# Substitutions in a minibinder against a GCK domain-containing protein

The target is a GCK domain-containing protein from *Lithospermum erythrorhizon*.

Target sequence: MKTTVNFSVWNKLKLIAEDERERKIETKVAVFKFMRDGKCSEEFNEVHKCVTQFQHNDELRKSKCSDAYLALTKCCLTHKDYYWPILLKDKRASDDFFEQLVIKHKKEREQFLQDLKRN

Starting binder: MDDDFFSDSFRSRQSKLIFYYSDIIEEIEEYIKENGGSLSPEQLEKAYRALRYYERKLDEELAAIKQ

The predicted pose of the binder on its target:
Amino acid sequence: MKTTVNFSVWNKLKLIAEDERERKIETKVAVFKFMRDGKCSEEFNEVHKCVTQFQHNDELRKSKCSDAYLALTKCCLTHKDYYWPILLKDKRASDDFFEQLVIKHKKEREQFLQDLKRN
Amino acid sequence: MDDDFFSDSFRSRQSKLIFYYSDIIEEIEEYIKENGGSLSPEQLEKAYRALRYYERKLDEELAAIKQ
């Protein structure tokens, strides 16, 4: 009695997981090419090297690689036209918070600029 | 293992906030550069107060990268 429904469910879950893994691999390759083609490629390579070196210890990786991440972030900020698009493609759930924050600050900025023009 | 660890750092809410605050700072700086000679002292103080606020927000998010 044990197997037909469980086996069918397992095959469905395996197909979904394999599709997501394949899509994730293709996205990762595209992101690596994008970052290595950019003007911050040296900073990117340092982050990738550091993350690879500490890949088996999340806590240590975060502490040891934070300087490399900061250097990459600062470099990307000097080339925002190139790097903004890769950030904007990520529509995960945390983007609702960011969208609400952007709306609030956009209104405050417009109000600030209007106040200055009024004289 | 987090195979997307590096990608997630640039796609995270934190990275978007950093870029957004940087854009606002540049807009205020440009406005001051282009219009500062015609602004009253009170208008200049408001502009610099706003600039310091967004610079502080940007610095806070950059510092959070090390957490």

All structures and binding effects described here come from computation rather than measurement.

## Candidate 1: A50R

As long as A50R is included, the binder is predicted to outbind the starting sequence. Both alanine and arginine at this helix 3 position rest against target Phe112. The pose shifts, however, rearranging the contacts of distant helix 1, so the benefit may not be local. This candidate becomes the parent sequence.

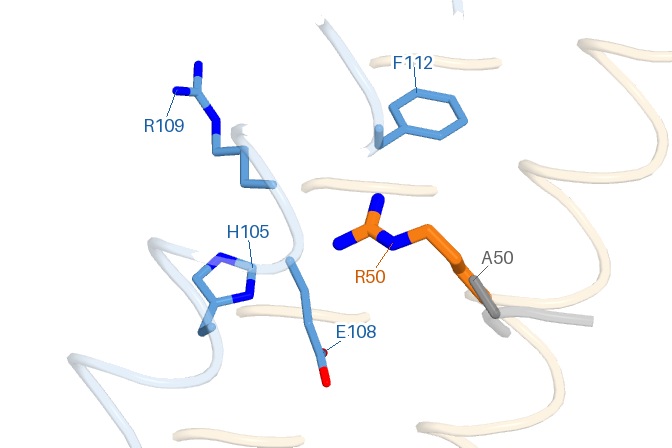
A50R, with the old side chain gray, the new one orange, and target residues including Glu108 and Phe112 blue. Throughout, dashed lines are the polar contacts of just the one model drawn; the text goes by what most predictions agree on, which may be fewer bonds.

## Candidate 2: S9F

Following S9F, the binder is expected to bind less tightly than the parent sequence. Ser9 in helix 1 touches target Arg92, whereas phenylalanine meets target Tyr69 and Leu72. The binder moves, and its Phe6 and Ser15 lose target Leu87, which may outweigh the new packing. Serine stays.

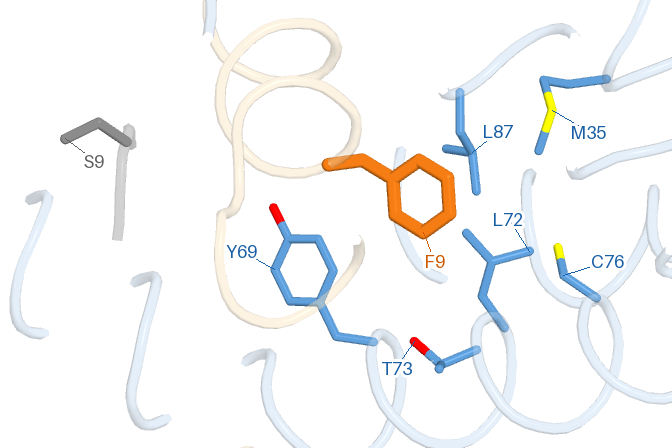
S9F near target Tyr69 and Leu72, with the old binder superimposed on the new pose.

## Candidate 3: F5Y

Under F5Y, modelled binding is worse. Phe5 in helix 1 sits among target Met35, Phe44, Leu72 and Leu87, but tyrosine reaches only target Val51. That nonpolar cluster probably cannot compensate for burying a hydroxyl group. The substitution is dropped.

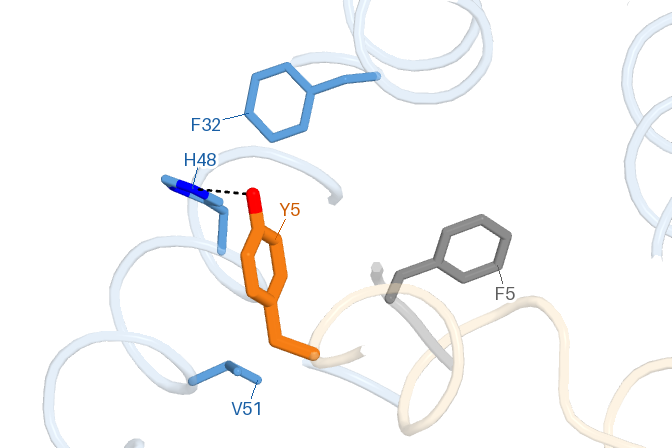
F5Y near target Phe32, His48 and Val51, with the old binder superimposed on the new pose.

## Candidate 4: R50I

If the binder receives R50I, it is predicted to bind less strongly. Isoleucine preserves the contact with target Phe112, although the pose shifts. Nonpolar contact alone seems insufficient here, and arginine's length or charge may matter near target Glu108. Arginine is retained.

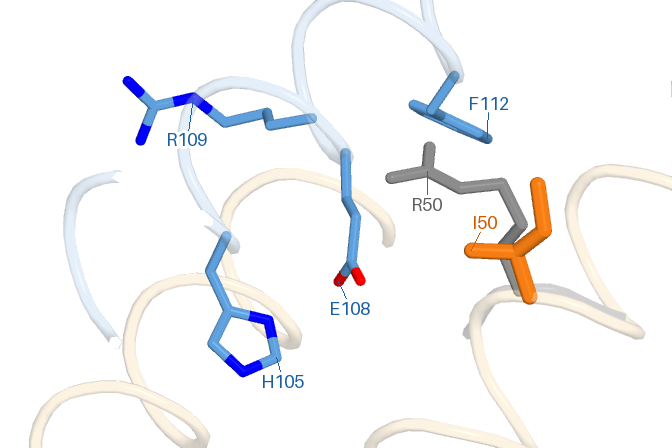
R50I beside target Glu108, Arg109 and Phe112.

## Candidate 5: R11F

R11F is predicted to render the binder far less potent at binding than the parent sequence. Arg11 in helix 1 lies against target Tyr69. The candidate cannot be placed reliably on the target, so no new contacts explain the decline. It is set aside.

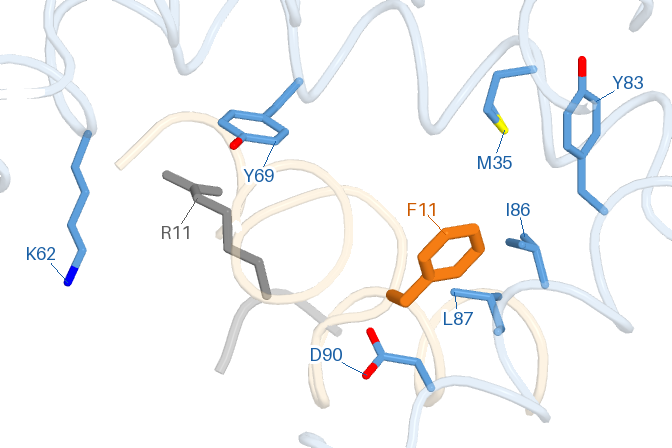
R11F overlaid on the earlier pose, near target Tyr69, Ile86 and Leu87.

## Candidate 6: Q43V

In essence, Q43V pushes computed binding downward. Gln43 in helix 3 touches target Leu116 and hydrogen-bonds to its backbone. Valine contacts target Leu116 and Asn119 in a shifted pose, but its side chain cannot make that bond, a plausible cause of the loss. Glutamine remains.

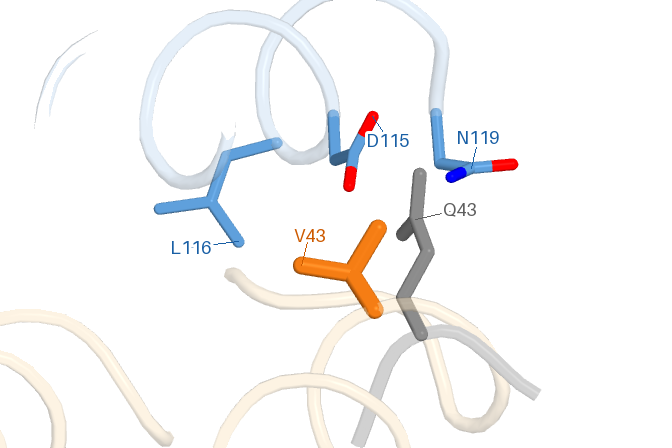
Q43V beside target Asp115, Leu116 and Asn119.

## Candidate 7: K16L and L17V

With K16L and L17V included, the binder is predicted to outbind the parent sequence. In helix 2, Lys16 contacts target Leu87 and Phe98, hydrogen-bonds to the Asp90 backbone and forms a salt bridge with Asp95. Leucine gives up the polar links and nestles among target Trp84, Leu87, Ala93 and Phe97. At binder position 17, valine keeps target Phe97 but loses Leu101.

This largely hydrophobic surface may suit leucine better than lysine, although neither substitution is tested alone. Both are carried forward.

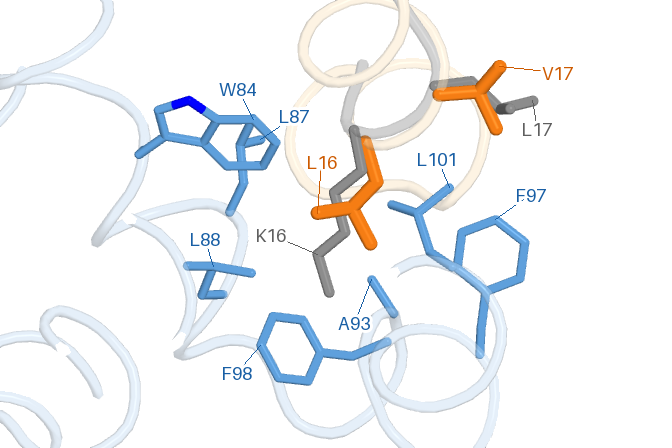
K16L and L17V among target Trp84, Leu87, Ala93 and Phe97.

## Candidate 8: S7M and R11F

Following S7M and R11F, the binder is expected to hold the target more tightly. Ser7 in helix 1 has no persistent partner, while methionine reaches target Lys28, Val31 and Phe32. Binder Arg11, by now touching target Ile86 and bonding to its backbone, gives way to a ring contacting target Val31, Ile86, Leu87, Asp90 and Arg92.

Together they appear to enlarge the nonpolar interface. Since R11F alone fares poorly in candidate 5, its effect presumably depends on Met7 or the intervening helix 2 changes. Both substitutions join the parent sequence.

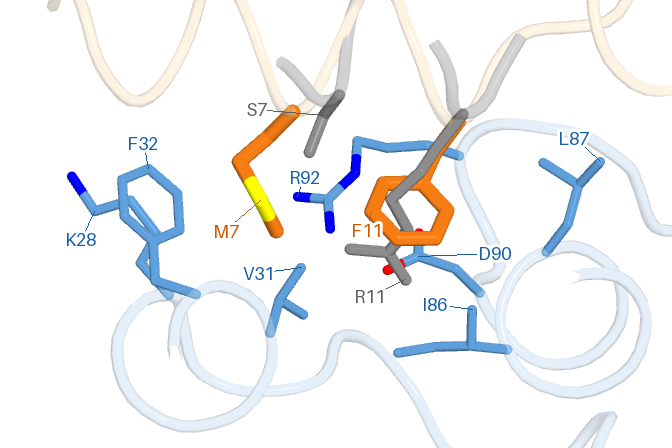
S7M and R11F with target Val31, Phe32, Ile86 and Leu87.

## Candidate 9: Y31F and I65T

Under Y31F and I65T, predicted binding is far worse. Tyr31 in helix 2 leans on target Phe112 and Leu116, and Ile65 in helix 3 on target Tyr69, Leu70 and Thr73. No dependable pose emerges. Removing the tyrosine hydroxyl, putting polar threonine at a packing site, or both could be responsible. Neither is kept.

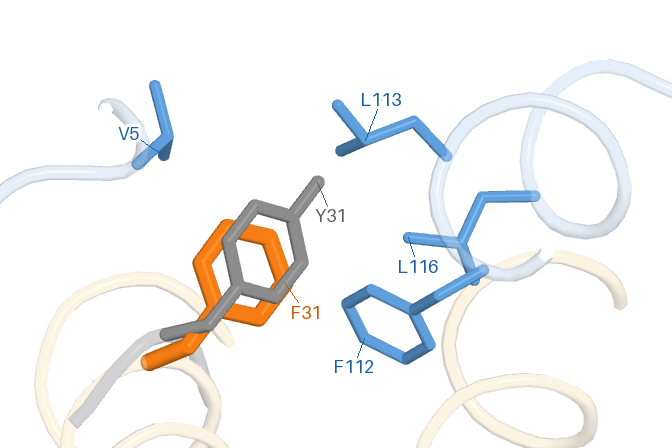
Y31F overlaid on the earlier pose, near target Phe112, Leu113 and Leu116.

## Candidate 10: F5Y and M7L

If the binder takes F5Y and M7L, it is expected to bind about as strongly as before. Either ring at position 5 now touches target Val51 and Arg61, a more polar setting than in candidate 3, which may explain the tolerated hydroxyl. Leu7 keeps methionine's partners and adds target Arg92. The parent sequence stands.

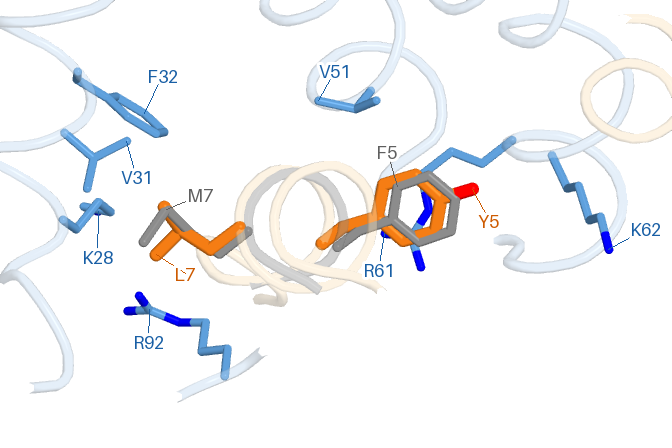
F5Y and M7L near target Val31, Phe32, Val51 and Arg61.

## Candidate 11: S9F

S9F is predicted to make the binder more potent at binding than the current parent sequence. Ser9 now contacts target Tyr69, with a backbone hydrogen bond; phenylalanine loses the bond but offers an aromatic surface. Elsewhere, binder Phe10 gains target Met35, Tyr20 gains target Trp84, and Arg13 pairs with target Asp95, while some other contacts lapse.

Unlike in candidate 2, the pose holds, suggesting that the remodelled interface now accommodates the ring. S9F is adopted.

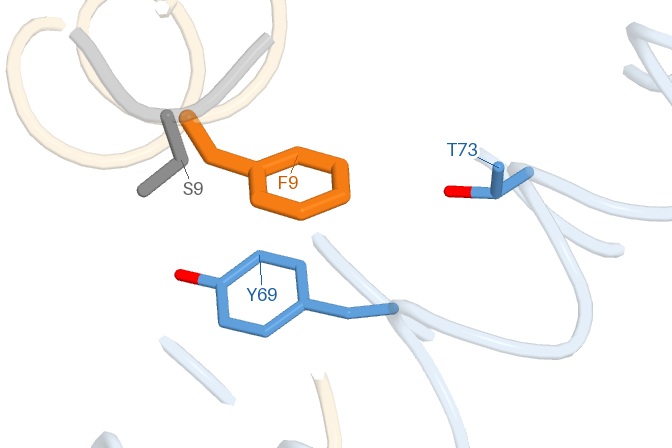
S9F beside target Tyr69 and Thr73.

## Candidate 12: L16A and S22T

Together, L16A and S22T push modelled binding sharply downward. In helix 2, Leu16 fits against target Trp84, Leu87, Ala93, Ser94 and Phe98, while Ser22 hydrogen-bonds to target Lys80. Alanine could leave a cavity, and branched threonine could disturb the bonding, but without a trustworthy pose the cause is unresolved. Both are discarded.

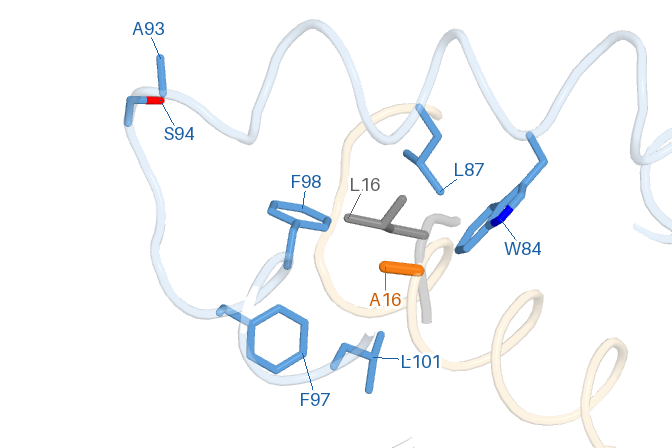
L16A among target Trp84, Leu87, Ala93 and Phe98.

## Candidate 13: D3E and L62I

As long as it carries D3E and L62I, the binder is predicted to fall far short of the parent sequence. Asp3 in helix 1 touches target Phe32, and Leu62 in helix 3 touches target Leu70. Both substitutions are conservative, yet the binder's placement becomes uncertain. These contacts do not explain so large a loss, and the pair is dropped.

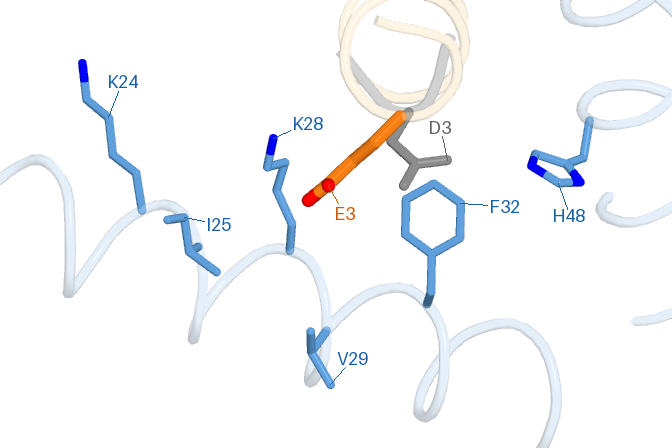
D3E overlaid on the earlier pose, near target Lys28 and Phe32.

## Candidate 14: F19L

Following F19L, the binder is expected to bind much less tightly. Phe19 in helix 2 is surrounded by target Cys76, Leu77, Lys80, Tyr83, Trp84 and Leu87. Leucine reaches only target Trp84 and Leu88, and the pose shifts. The site apparently needs the ring's broad, flat surface as well as its hydrophobicity. Phenylalanine stays.

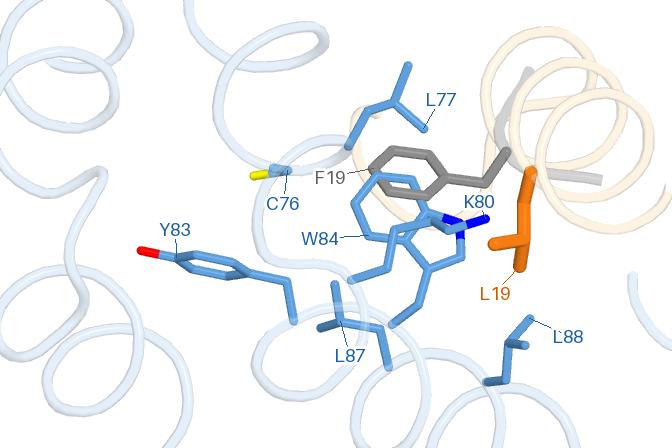
F19L with target Cys76, Tyr83, Trp84 and Leu88.

## Candidate 15: E27K and R50K

Under E27K and R50K, computed binding is much worse. Glu27 in helix 2 hydrogen-bonds to target His105 and forms a salt bridge with target Arg109; lysine merely grazes that like-charged arginine. Binder Arg50 by now pairs with target Glu108, a bridge that lysine loses while still touching Phe112. Either broken ion pair could contribute, and neither substitution is retained.

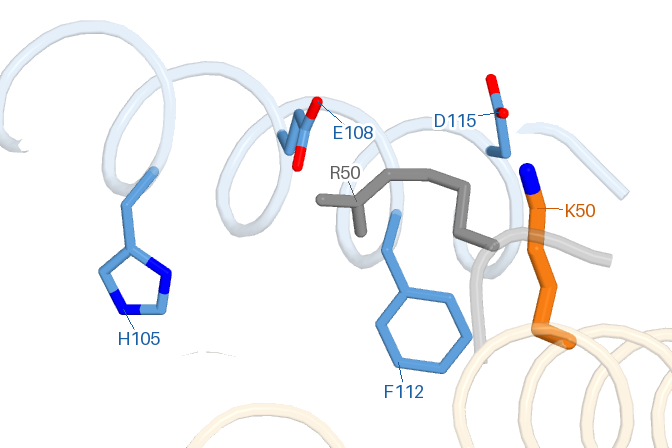
R50K beside target Glu108 and Phe112.

## Candidate 16: F9I and Y54K

If F9I and Y54K are introduced, the binder is predicted to bind about as strongly as the parent sequence. Ile9 still touches target Tyr69 and adds a backbone hydrogen bond. In helix 3, Lys54 replaces tyrosine's hydrogen bond to target Glu108 with a salt bridge. Each position keeps its partner, though opposing effects could also cancel. The parent sequence is unchanged.

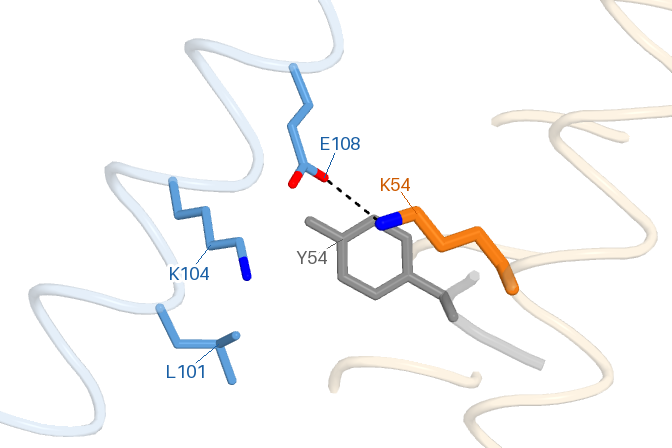
Y54K near target Leu101, Lys104 and Glu108.

## The final design

Candidate 11 is the best overall, combining S7M, S9F, R11F, K16L, L17V and A50R. Its interface is modelled with confidence, and its predicted binding is far better than the starting binder's.

Final sequence: MDDDFFMDFFFSRQSLVIFYYSDIIEEIEEYIKENGGSLSPEQLEKAYRRLRYYERKLDEELAAIKQ

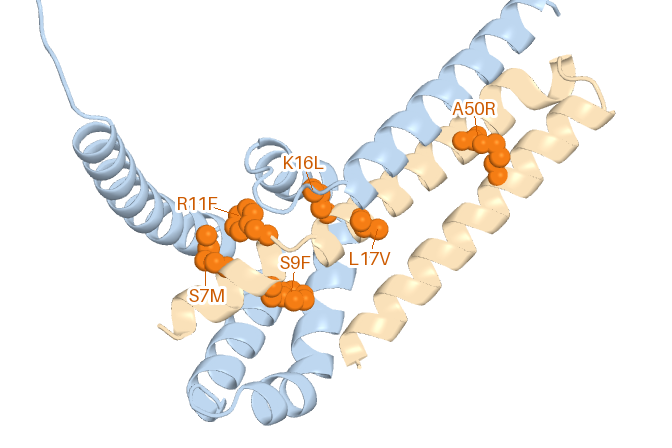
The final complex, with the target pale blue, the binder pale orange and the substituted side chains as orange spheres.

## What this target wants from a binder

The predictions favor broad hydrophobic contact around target Trp84 and Leu87, with an aromatic ring at binder position 19 and probably a leucine-sized side chain at 16. In helix 1, Phe6 and Phe10 extend this surface, joined by methionine or leucine at 7, phenylalanine or isoleucine at 9, and phenylalanine at 11. The rings at 9 and 11 are favored only in the company of other substitutions.

Farther along, the favored designs keep polar partners: binder Ser22, Asp23 and Glu26 for target Lys80, Glu27 for target Arg109, Arg50 for target Glu108, and Gln43 near the target's C-terminus.

The predictions discourage F19L, R50I and Q43V, and tyrosine at 5 when that position faces a nonpolar cluster. They also disfavor Y31F with I65T, L16A with S22T, D3E with L62I, and E27K with R50K, although the evidence applies to each pair as a whole.